The target is the palmitoyl-protein thioesterase ABHD10 (mitochondrial), from Pseudomonadota.

Target sequence: MTSTDTPSMLPRPDGQSLAYHHTAGFSPGVIFCSGFMSDMEGTKATALEKAMKALHRSYTRFDYLGHGQSTGNFTDGTISRWTDDALAILDDCTAGPQIIVGSSMGGWIGLRMALLRPERIAGFVGIAAAPDFTARMWEDMPPDGKEAIKSKGFWEQPSEYSDEPYIITKKLLDDGPRNFLLDGPIDVTCPVHLLQGMKDDSVPWQTALKIQEALVSEDVTVSLIKNGDHRLSEPDDITRLILATERIGNMR

Starting binder sequence: SEEREKFVKKAFKELKEEAKEFNDLFNENFDDFLDELEQDPFALVYLYLFVKNLLNRIEKDEDDDDDDDNEEPKRRLKPLLKRLLREIEEEMRR

Co-folded model of the target and the binder:
């Protein structure tokens, strides 16, 4: 029952391959969509895997193009492409209704999946969900970053907590508006639970309320964690995530 | 907390003491999985889900009206699992 084995690989038409782990179990299944520059081996993804195994519920975690153990270059990625990656996992590696659990960027992609495959999506759990984050990425970018985007096509944003910079490409920023959701109603009708830390420095906590207001769904719960950060990966945070996912899975 | 950790260890000990019977009843081997769950930082919520799932599986099998040889283990395990579930839910509210 260990998840440390070599991942399965899903071939893509362009010759790239997506790494994933799938555990069979009860329906509805759960698909985890990780965030920007994250991967399927993160704390939330692997904690959910153990929780779903304890429940005997079907579970899938995967890496987008250029992330983790998937092939391809991170700098070729866009919201459109990473959405297509997630849809390929949903379509080819899972069966029946699925709950999407989406973290940050994975929340944006997960909401897009629910719009594009409404018959496949039984529920949505957002963790610091960040639809439209490329707009804030540009608005908050310092002038030298904006100049790098214009002149070189990318900017390396420094990180205080990592030797690796965040690479932000013009390609990603140009693609973002094609995928914006917050300009109008989000025609997602399944049950939704949004988990949001109020001390999140990356995603303003009011974003969760904007998502709730935009969702067409009549069944939307928002949990605001006063001392929660962007990662929501402390023990109580993980407990809230697991219980929210279980609750939605039991609603049928 | 140190008190929560003691509760979790005690609960897993009780489950492991019945592991042979669980394994026989479900025709699975839970030993390595139980060890993995106990060592995990999120052990309390995993314990909750595991006990809840086992109880559900026993109750679904009873509804199928089986004539199987497994009726005596189900009768012994069900009260244990119900008690553990109540205690776990109490601990999670603290």
């Amino acid at each position: 029952m260990t998840s440390t084995d070599t991942p399965s690989m899903l071939p893509r038409p362009d010759g790239q391959s997506l790494a994933y782990h799938h555990t069979a179990g009860f329906s509805p299944g759960v698909i985890f969509c990780s965030g920007f520059m994250s991967d399927m081996e993160g704390t939330k993804a692997t904690a959910l895997e153990k929780a779903m195994k304890a429940l005997h519920r079907s579970y899938t975690r995967f890496d987008y193009l250029g992330h983790g153990q998937s092939t391809g270059n991170f700098t070729d990625g866009t919201i459109s492409r990473w959405t297509d990656d997630a849809l390929a996992i949903l379509d080819d590696c899972t069966a029946g209704p699925q709950i999407i659990v989406g973290s940050s960027m994975g929340g944006w992609i997960g909401l897009r999946m629910a719009l594009l495959r409404p018959e496949r999506i039984a529920g949505f759990v957002g963790i610091a969900a960040a639809p439209d984050f490329t707009a804030r990425m540009w608005e908050d970018m310092p002038p030298d970053g904006k100049e790098a985007i214009k002149s070189k096509g990318f900017w390396e944003q420094p990180s205080e907590y990592s030797d690796e910079p965040y690479i932000i490409t013009k390609k990603l920023l140009d693609d973002g508006p094609r995928n914006f959701l917050l300009d109008g109603p989000i025609d997602v009708t399944c049950p939704v639970h949004l988990l949001q830390g109020m001390k999140d420095d990356s995603v303003p906590w009011q974003t969760a309320l904007k998502i709730q207001e935009a969702l067409v769904s009549e069944d939307v719960t928002v949990s605001l964690i006063k001392n929660g950060d962007h990662r929501l990966s402390e023990p109580d945070d993980i407990t809230r995530l697991i219980l929210a996912t279980e609750r939605i899975g039991n609603m049928r | 907390s140190e008190e929560r950790e003691k509760f979790v260890k005690k609960a897993f000990k009780e489950l492991k003491e019945e592991a042979k019977e669980f394994n026989d009843l479900f025709n699975e081997n839970f030993d390595d999985f139980l060890d993995e769950l106990e060592q995990d930082p999120f052990a309390l919520v995993y314990l909750y889900l595991f006990v809840k799932n086992l109880l559900n599986r026993i109750e679904k099998d009873e509804d199928d009206d089986d004539d199987d040889d497994n009726e005596e283990p189900k009768r012994r395990l069900k009260p244990l699992l119900k008690r553990l579930l109540r205690e776990i839910e109490e601990e999670m509210r603290r």

All structures and binding outcomes described here come from computation, not experiment.

After L49V+F50A, the binder is predicted to lose affinity relative to the starting design. Both swaps shrink side chains on the binder's third helix. Leu49 rests against the target's Ala51, Leu55, Ile242 and Glu246, whereas the shorter valine reaches only the first two. Position 50 grazes the target's Ala54 as either phenylalanine or alanine. Elsewhere, binder Val45 loses touch with target Leu243, while binder Asn53 gains a hydrogen bond to target His56. Thinner hydrophobic packing may explain the loss, though the two swaps cannot be separated. The starting sequence remains the working design.

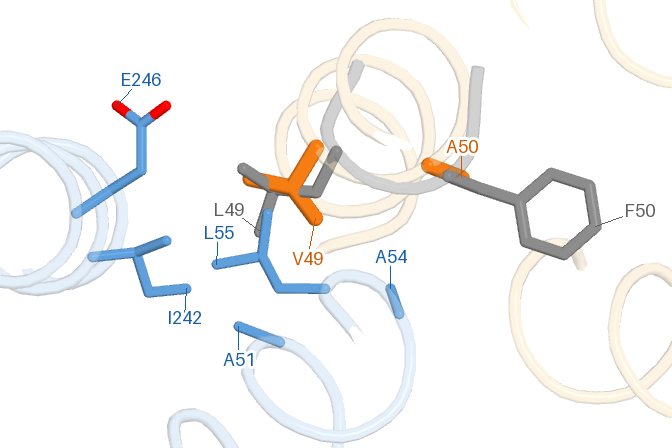
L49V+F50A near the target's Ala51, Ala54, Leu55, Ile242 and Glu246, with old side chains in gray, new ones in orange and target residues in blue. The close-ups each come from a single predicted structure, whose polar contacts are dashed; the text goes by what most predictions agree on, which may be fewer bonds.

The predicted outcome for L54M+N56R, compared with the working design, is a wash. Both positions lie on the third helix, and neither starts with a steady target contact. Methionine makes none either, and arginine merely brushes the target's Leu55. These positions seem too peripheral for the swaps to matter, and neither is kept.

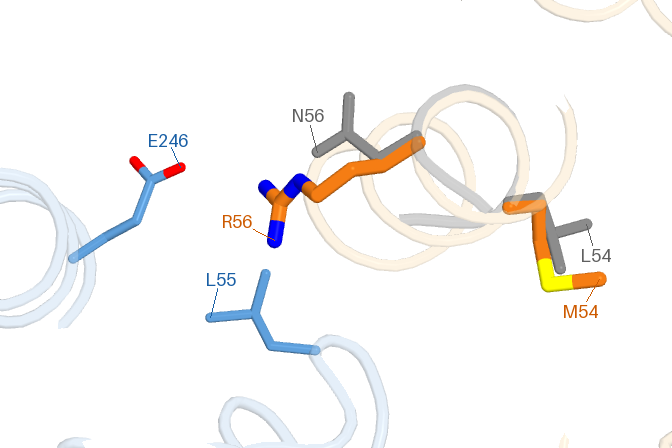
L54M+N56R, with the target's Leu55 and Glu246.

For E28L+V45T, the computed change in binding is a large decrease. Leucine at binder loop position 28 settles against the target's His56, which glutamate only skimmed. On the third helix, Val45 lies against the target's Thr239, Ile242 and Leu243. Threonine is similar in shape and adds a hydrogen bond to Thr239, but it loses Leu243, as does Met92 on the binder's fourth helix. A hydroxyl may be costly in this mostly nonpolar patch even when it finds a partner, although removing the charge at position 28 could also contribute.

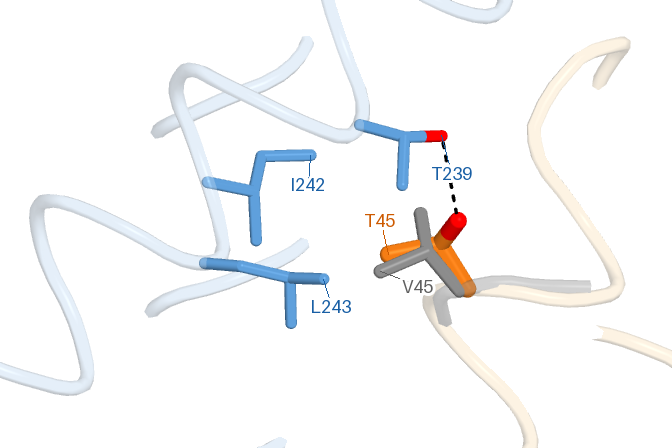
V45T beside the target's Thr239, Ile242 and Leu243.

The modelled effect of F42N+L49V is favorable for binding, and this variant becomes the working design. In the loop before the binder's third helix, Phe42 spreads across the target's Thr43, Ala47, Pro235 and Ile238, and asparagine retains only Ile238. Val49 retains only target Leu55. Their neighbors, however, make new contacts: binder Tyr46 reaches target Ile242, and binder Phe50 now sits firmly on target Ala54. Binder Arg57 gives up its hydrogen bond to target His56. Trimming two bulky side chains may let the aromatic rings seat better. Since L49V also appears in the losing variant with F50A, its value may depend on its partner, and neither swap can take sole credit.

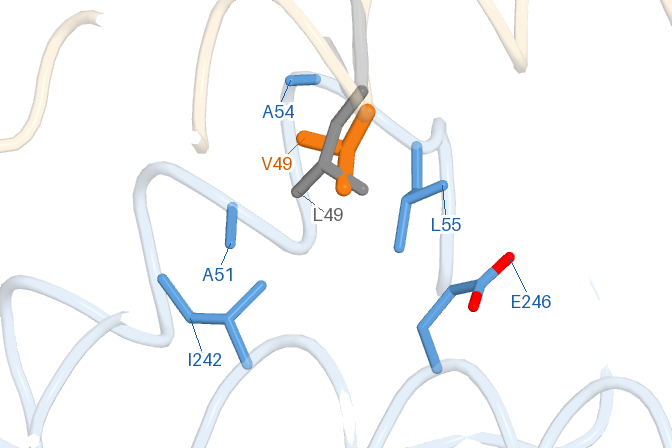
L49V among the target's Ala51, Ala54, Leu55, Ile242 and Glu246.

Introducing L37M+V45I leaves the predicted affinity about where it is. On the second helix, Leu37 lightly touches the target's Lys50 and Ala54, and methionine grazes only Ala54. Ile45 covers the same target residues as valine: Thr239, Ile242 and Leu243. The patch apparently accepts one extra carbon on a branched, nonpolar side chain. The working design is unchanged.

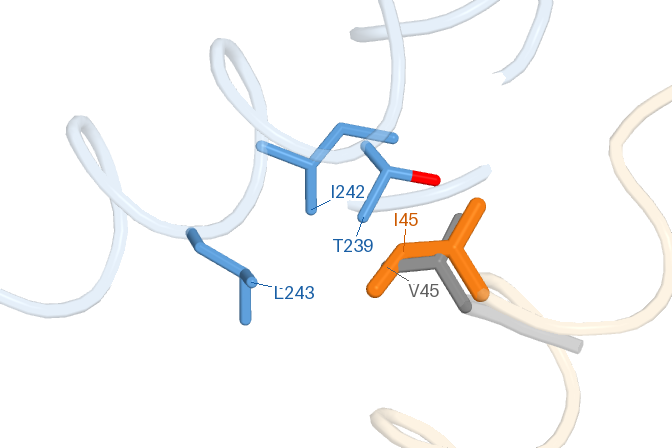
V45I with the target's Thr239, Ile242 and Leu243.

The short version for N23P+F50A is that the model expects worse binding. Position 23 makes no steady target contact before or after, but proline could disturb the first helix, where it sits. Alanine at position 50 reduces the ring's firm contact with target Ala54 to a graze. Binder Glu36 also loses its packing and salt bridge with target Lys50, and binder Asn53 loses the hydrogen bond it makes in the working design to the backbone of target Ala54. F50A has now appeared in two losing variants, which suggests, without proving, that the ring supports this part of the interface.

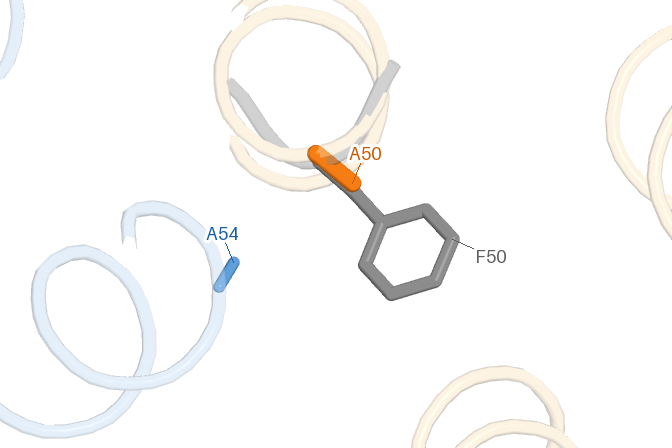
F50A opposite the target's Ala54.

After E36L+N53L, the binder is expected to show a large loss in affinity relative to the working design. Glu36, on the second helix, pairs with the target's Lys50. Asn53 leans on the target's Leu55 and donates a hydrogen bond to the backbone of its Ala54. Leucine can supply neither the charge nor the hydrogen bond. The variant has no reliably modelled placement on the target, so its new contacts are unknown, but removing two polar anchors at once is a plausible cause.

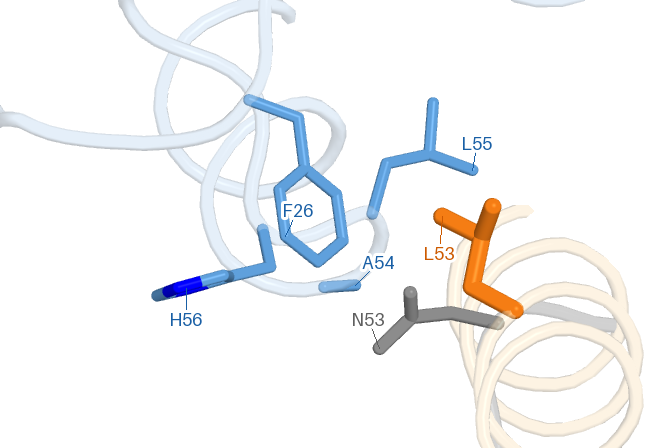
N53L near the target's Phe26, Ala54, Leu55 and His56, with the variant laid onto the earlier design's pose.

Against the working design, the computed outcome for E36T+V49Y is a heavy loss. Threonine is short and uncharged, and it scarcely reaches the target's Lys50, so that salt bridge disappears. Tyr49 extends beyond target Leu55 to Ile242, Leu243 and Glu246. As it does so, binder Val45 and Tyr48 both lose Leu243, and binder Lys52 loses its salt bridge to Glu246. The large ring appears to gain its contacts by displacing its neighbors, leaving the variant without its charge pairs on either side of the hydrophobic patch.

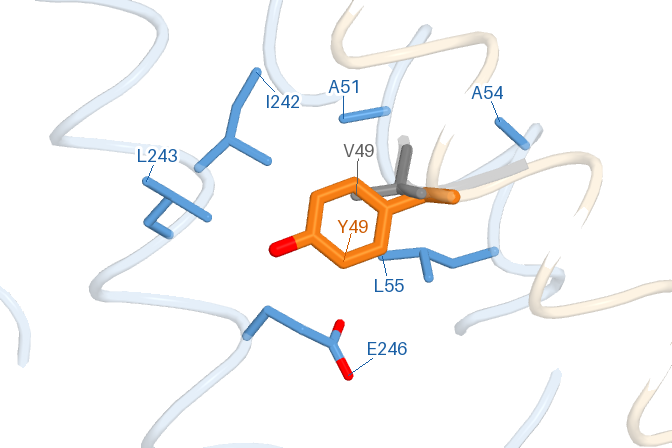
V49Y among the target's Ala51, Ala54, Leu55, Ile242, Leu243 and Glu246.

The predicted change in binding for E36Y+F50W is a steep decrease. Tyrosine removes the negative charge facing the target's Lys50, and tryptophan puts a larger ring where binder Phe50 meets target Ala54. No dependable bound structure emerges, so crowding at position 50 is only a possibility. All three replacements of binder Glu36 have accompanied large predicted losses, which points to the importance of its salt bridge, though each comes with a second swap.

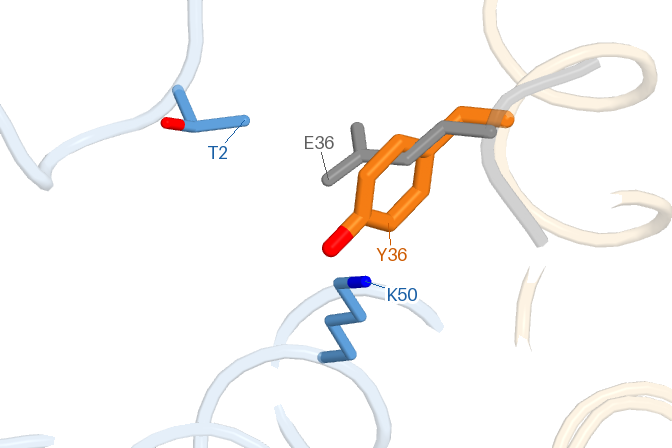
E36Y with the target's Thr2 and Lys50, the variant laid onto the earlier design's pose.

The effect of Y46L+V49I is computed to be unfavorable for binding. Binder Tyr46 lies across the target's Ala47, Lys50, Ala51 and Ile242 and hydrogen-bonds to the backbone of Ala47. Leucine keeps only Lys50 and Ala51 and has no hydroxyl to offer. Ile49 adds contacts with target Ala51, Ala54 and Ile242, and binder Asn53 gains a hydrogen bond to target His56. These additions apparently fail to replace a ring that both covers nonpolar surface and fastens to the backbone.

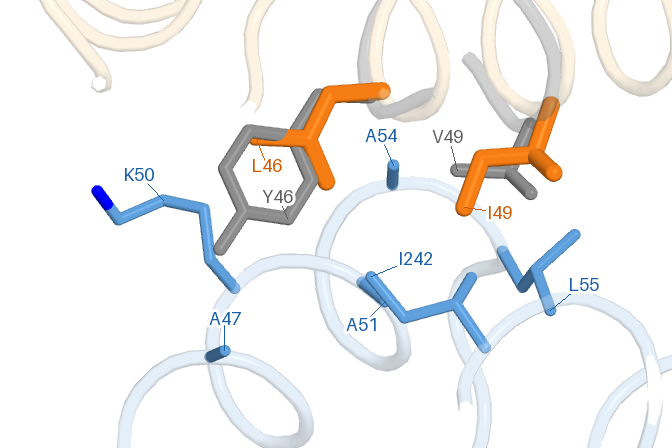
Y46L+V49I with the target's Ala47, Lys50, Ala51, Ala54, Leu55 and Ile242.

Introducing D40S+Y48D sharply lowers the predicted affinity. Asp40, in a binder loop, forms a second salt bridge to the target's Lys50, which serine cannot maintain. Tyr48, on the third helix, covers the target's Leu243. Aspartate would put a negative charge beside that leucine and near the target's Glu246. Either swap could be harmful, and the model cannot place this variant with enough confidence to show what happens.

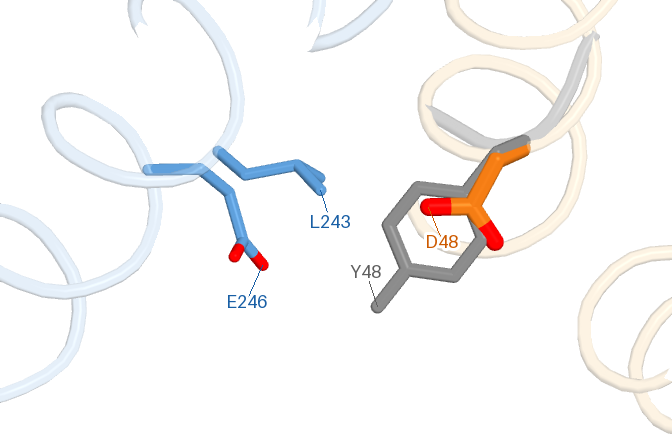
Y48D near the target's Leu243 and Glu246, with the variant laid onto the earlier design's pose.

In short, F33Y+V45R is expected to bind far worse than the working design. Phe33, on the second helix, rests on the target's Lys53 and Ala54, and tyrosine adds a hydroxyl to that ring. Arginine brings a long, charged side chain to the spot where valine fits against target Thr239, Ile242 and Leu243. The bound arrangement is uncertain. On chemical grounds arginine is the likelier cause, because burying an unpaired charge is costly.

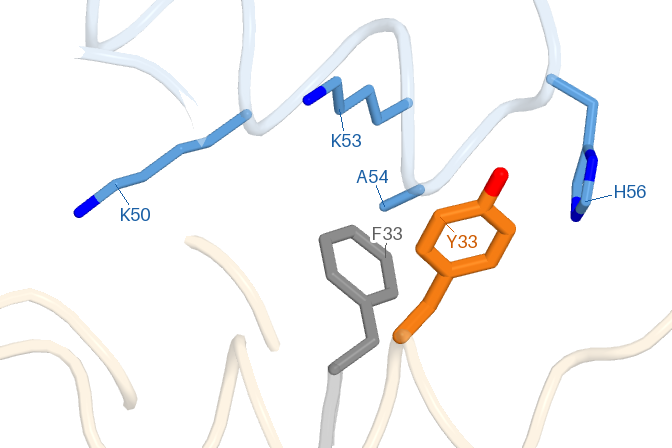
F33Y with the target's Lys50, Lys53, Ala54 and His56.

After Y46R+K52L, the binder is predicted to lose much of the working design's affinity. Arginine replaces the ring bonded to the backbone of target Ala47 and would bring a positive charge close to target Lys50. Leucine replaces binder Lys52, which both lies against and pairs with target Glu246. The model settles on no trustworthy complex, so repulsion and a missing salt bridge are inferences from the earlier structure.

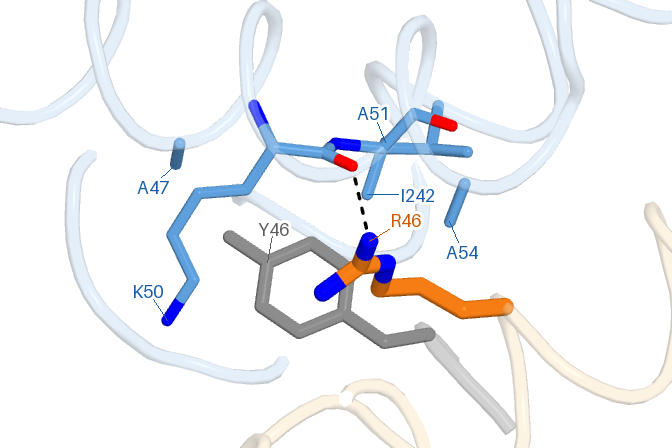
Y46R beside the target's Ala47, Lys50, Ala51, Ala54 and Ile242.

The modelled outcome for V45H+F50V is a large loss against the working design. The binder shifts on the target. His45 leaves the patch of target Thr239, Ile242 and Leu243, touching Pro235 and hydrogen-bonding to Asp236 instead, and binder Asn42 also meets Pro235. Val50 only skims target Ala54 and Leu55. Binder Lys52 loses its salt bridge, Asn53 its backbone hydrogen bond and Met92 its contact with target Leu243. As with threonine and arginine, a polar side chain at position 45 seems poorly suited to the patch, although losing the ring at position 50 may share the blame.

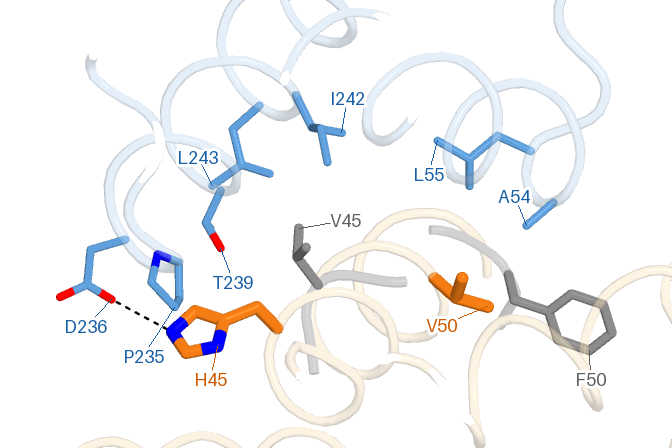
V45H+F50V with the target's Ala54, Leu55, Pro235, Asp236, Thr239, Ile242 and Leu243.

For P41E+R57M, the predicted change in binding is an increase, and both swaps join the working design. Neither Pro41, in a binder loop, nor Arg57, on the third helix, has a steady target contact beforehand. Glu41 just brushes the target's Pro235, and Met57 its His56. The clearer changes are indirect: binder Glu28 now packs against and hydrogen-bonds to His56, and binder Phe30 closes onto it too. Removing arginine may free these residues to gather around the histidine, while replacing proline may relax the other loop. Their separate contributions are unknown.

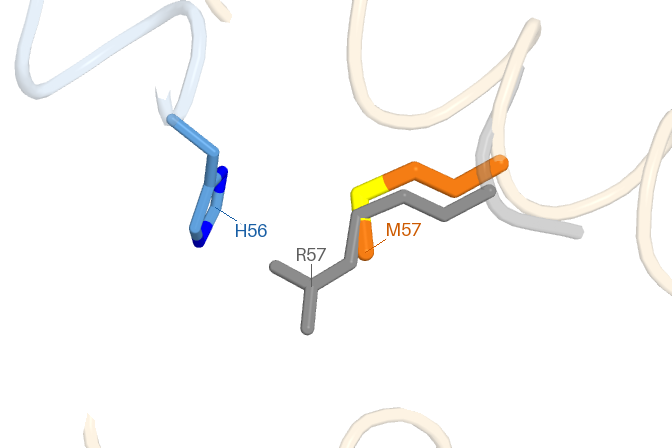
R57M next to the target's His56.

The computed effect of F33W+D40R is strongly unfavorable, so neither swap is kept. The binder moves to a different position. Trp33 gives up target Lys53 for Phe26, Leu55 and His56, and hydrogen-bonds to the backbone of target Ala54. Arg40 reverses the charge that paired with target Lys50 and lies on Ala54 instead. Binder Leu37 gains contact with target Ala54, and binder Tyr46 with target Ala54 and Leu55, but binder Glu28 and Phe30 lose His56. The new contacts seem a poor exchange for the salt bridge and the cluster around the histidine.

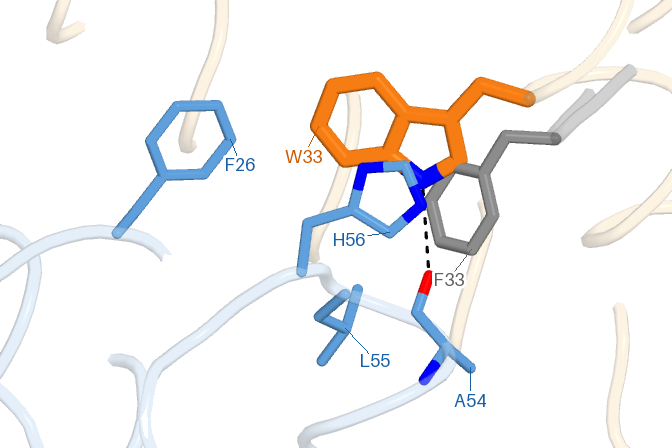
F33W with the target's Phe26, Ala54, Leu55 and His56, the old binder laid onto the new pose.

The best design overall carries P41E+F42N+L49V+R57M. It is predicted to bind far better than the starting design, and its interface is modelled with confidence.

Final binder sequence: SEEREKFVKKAFKELKEEAKEFNDLFNENFDDFLDELEQDENALVYLYVFVKNLLNMIEKDEDDDDDDDNEEPKRRLKPLLKRLLREIEEEMRR

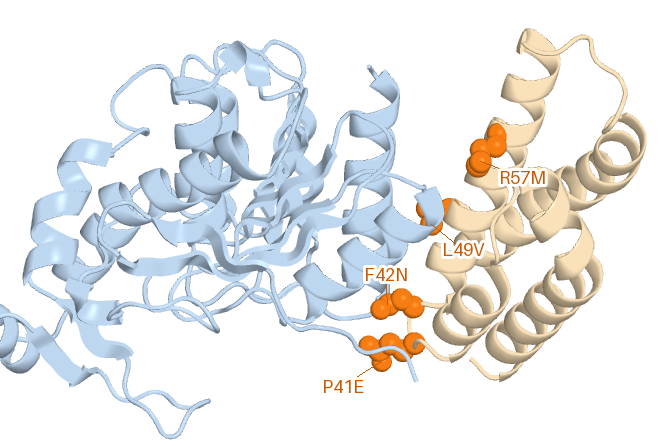
The whole final complex, with the target in pale blue, the binder in pale orange and the side chains that differ from the start as orange spheres.

Because every variant pairs two swaps, the preferences of single positions are inferred. The predictions favor a hydrophobic center built on the binder's third helix. Position 45 suits valine or isoleucine against the target's Thr239, Ile242 and Leu243, with binder Tyr48 and Met92 also covering Leu243. Position 46 suits tyrosine, whose ring spans target Ala51 and Ile242 and whose hydroxyl can reach the backbone of Ala47. Phenylalanines at binder positions 33 and 50 cover target Ala54, and the smaller Asn42 and Val49 do well as a pair.

Around that center, the predictions favor matched polar groups: acidic side chains at binder positions 36 and 40 for target Lys50, lysine at 52 for target Glu246, and asparagine at 53 for the backbone of target Ala54. They also favor binder Glu28 and Phe30 gathered around target His56, as seen with Glu41 and Met57 in place. They disfavor variants that put polar or charged groups at position 45, remove the rings at 46, 48 or 50, break the salt bridges, or add bulkier rings at 33, 49 or 50. On this target, a new contact tends to be a poor predicted trade when it costs the established ones around it.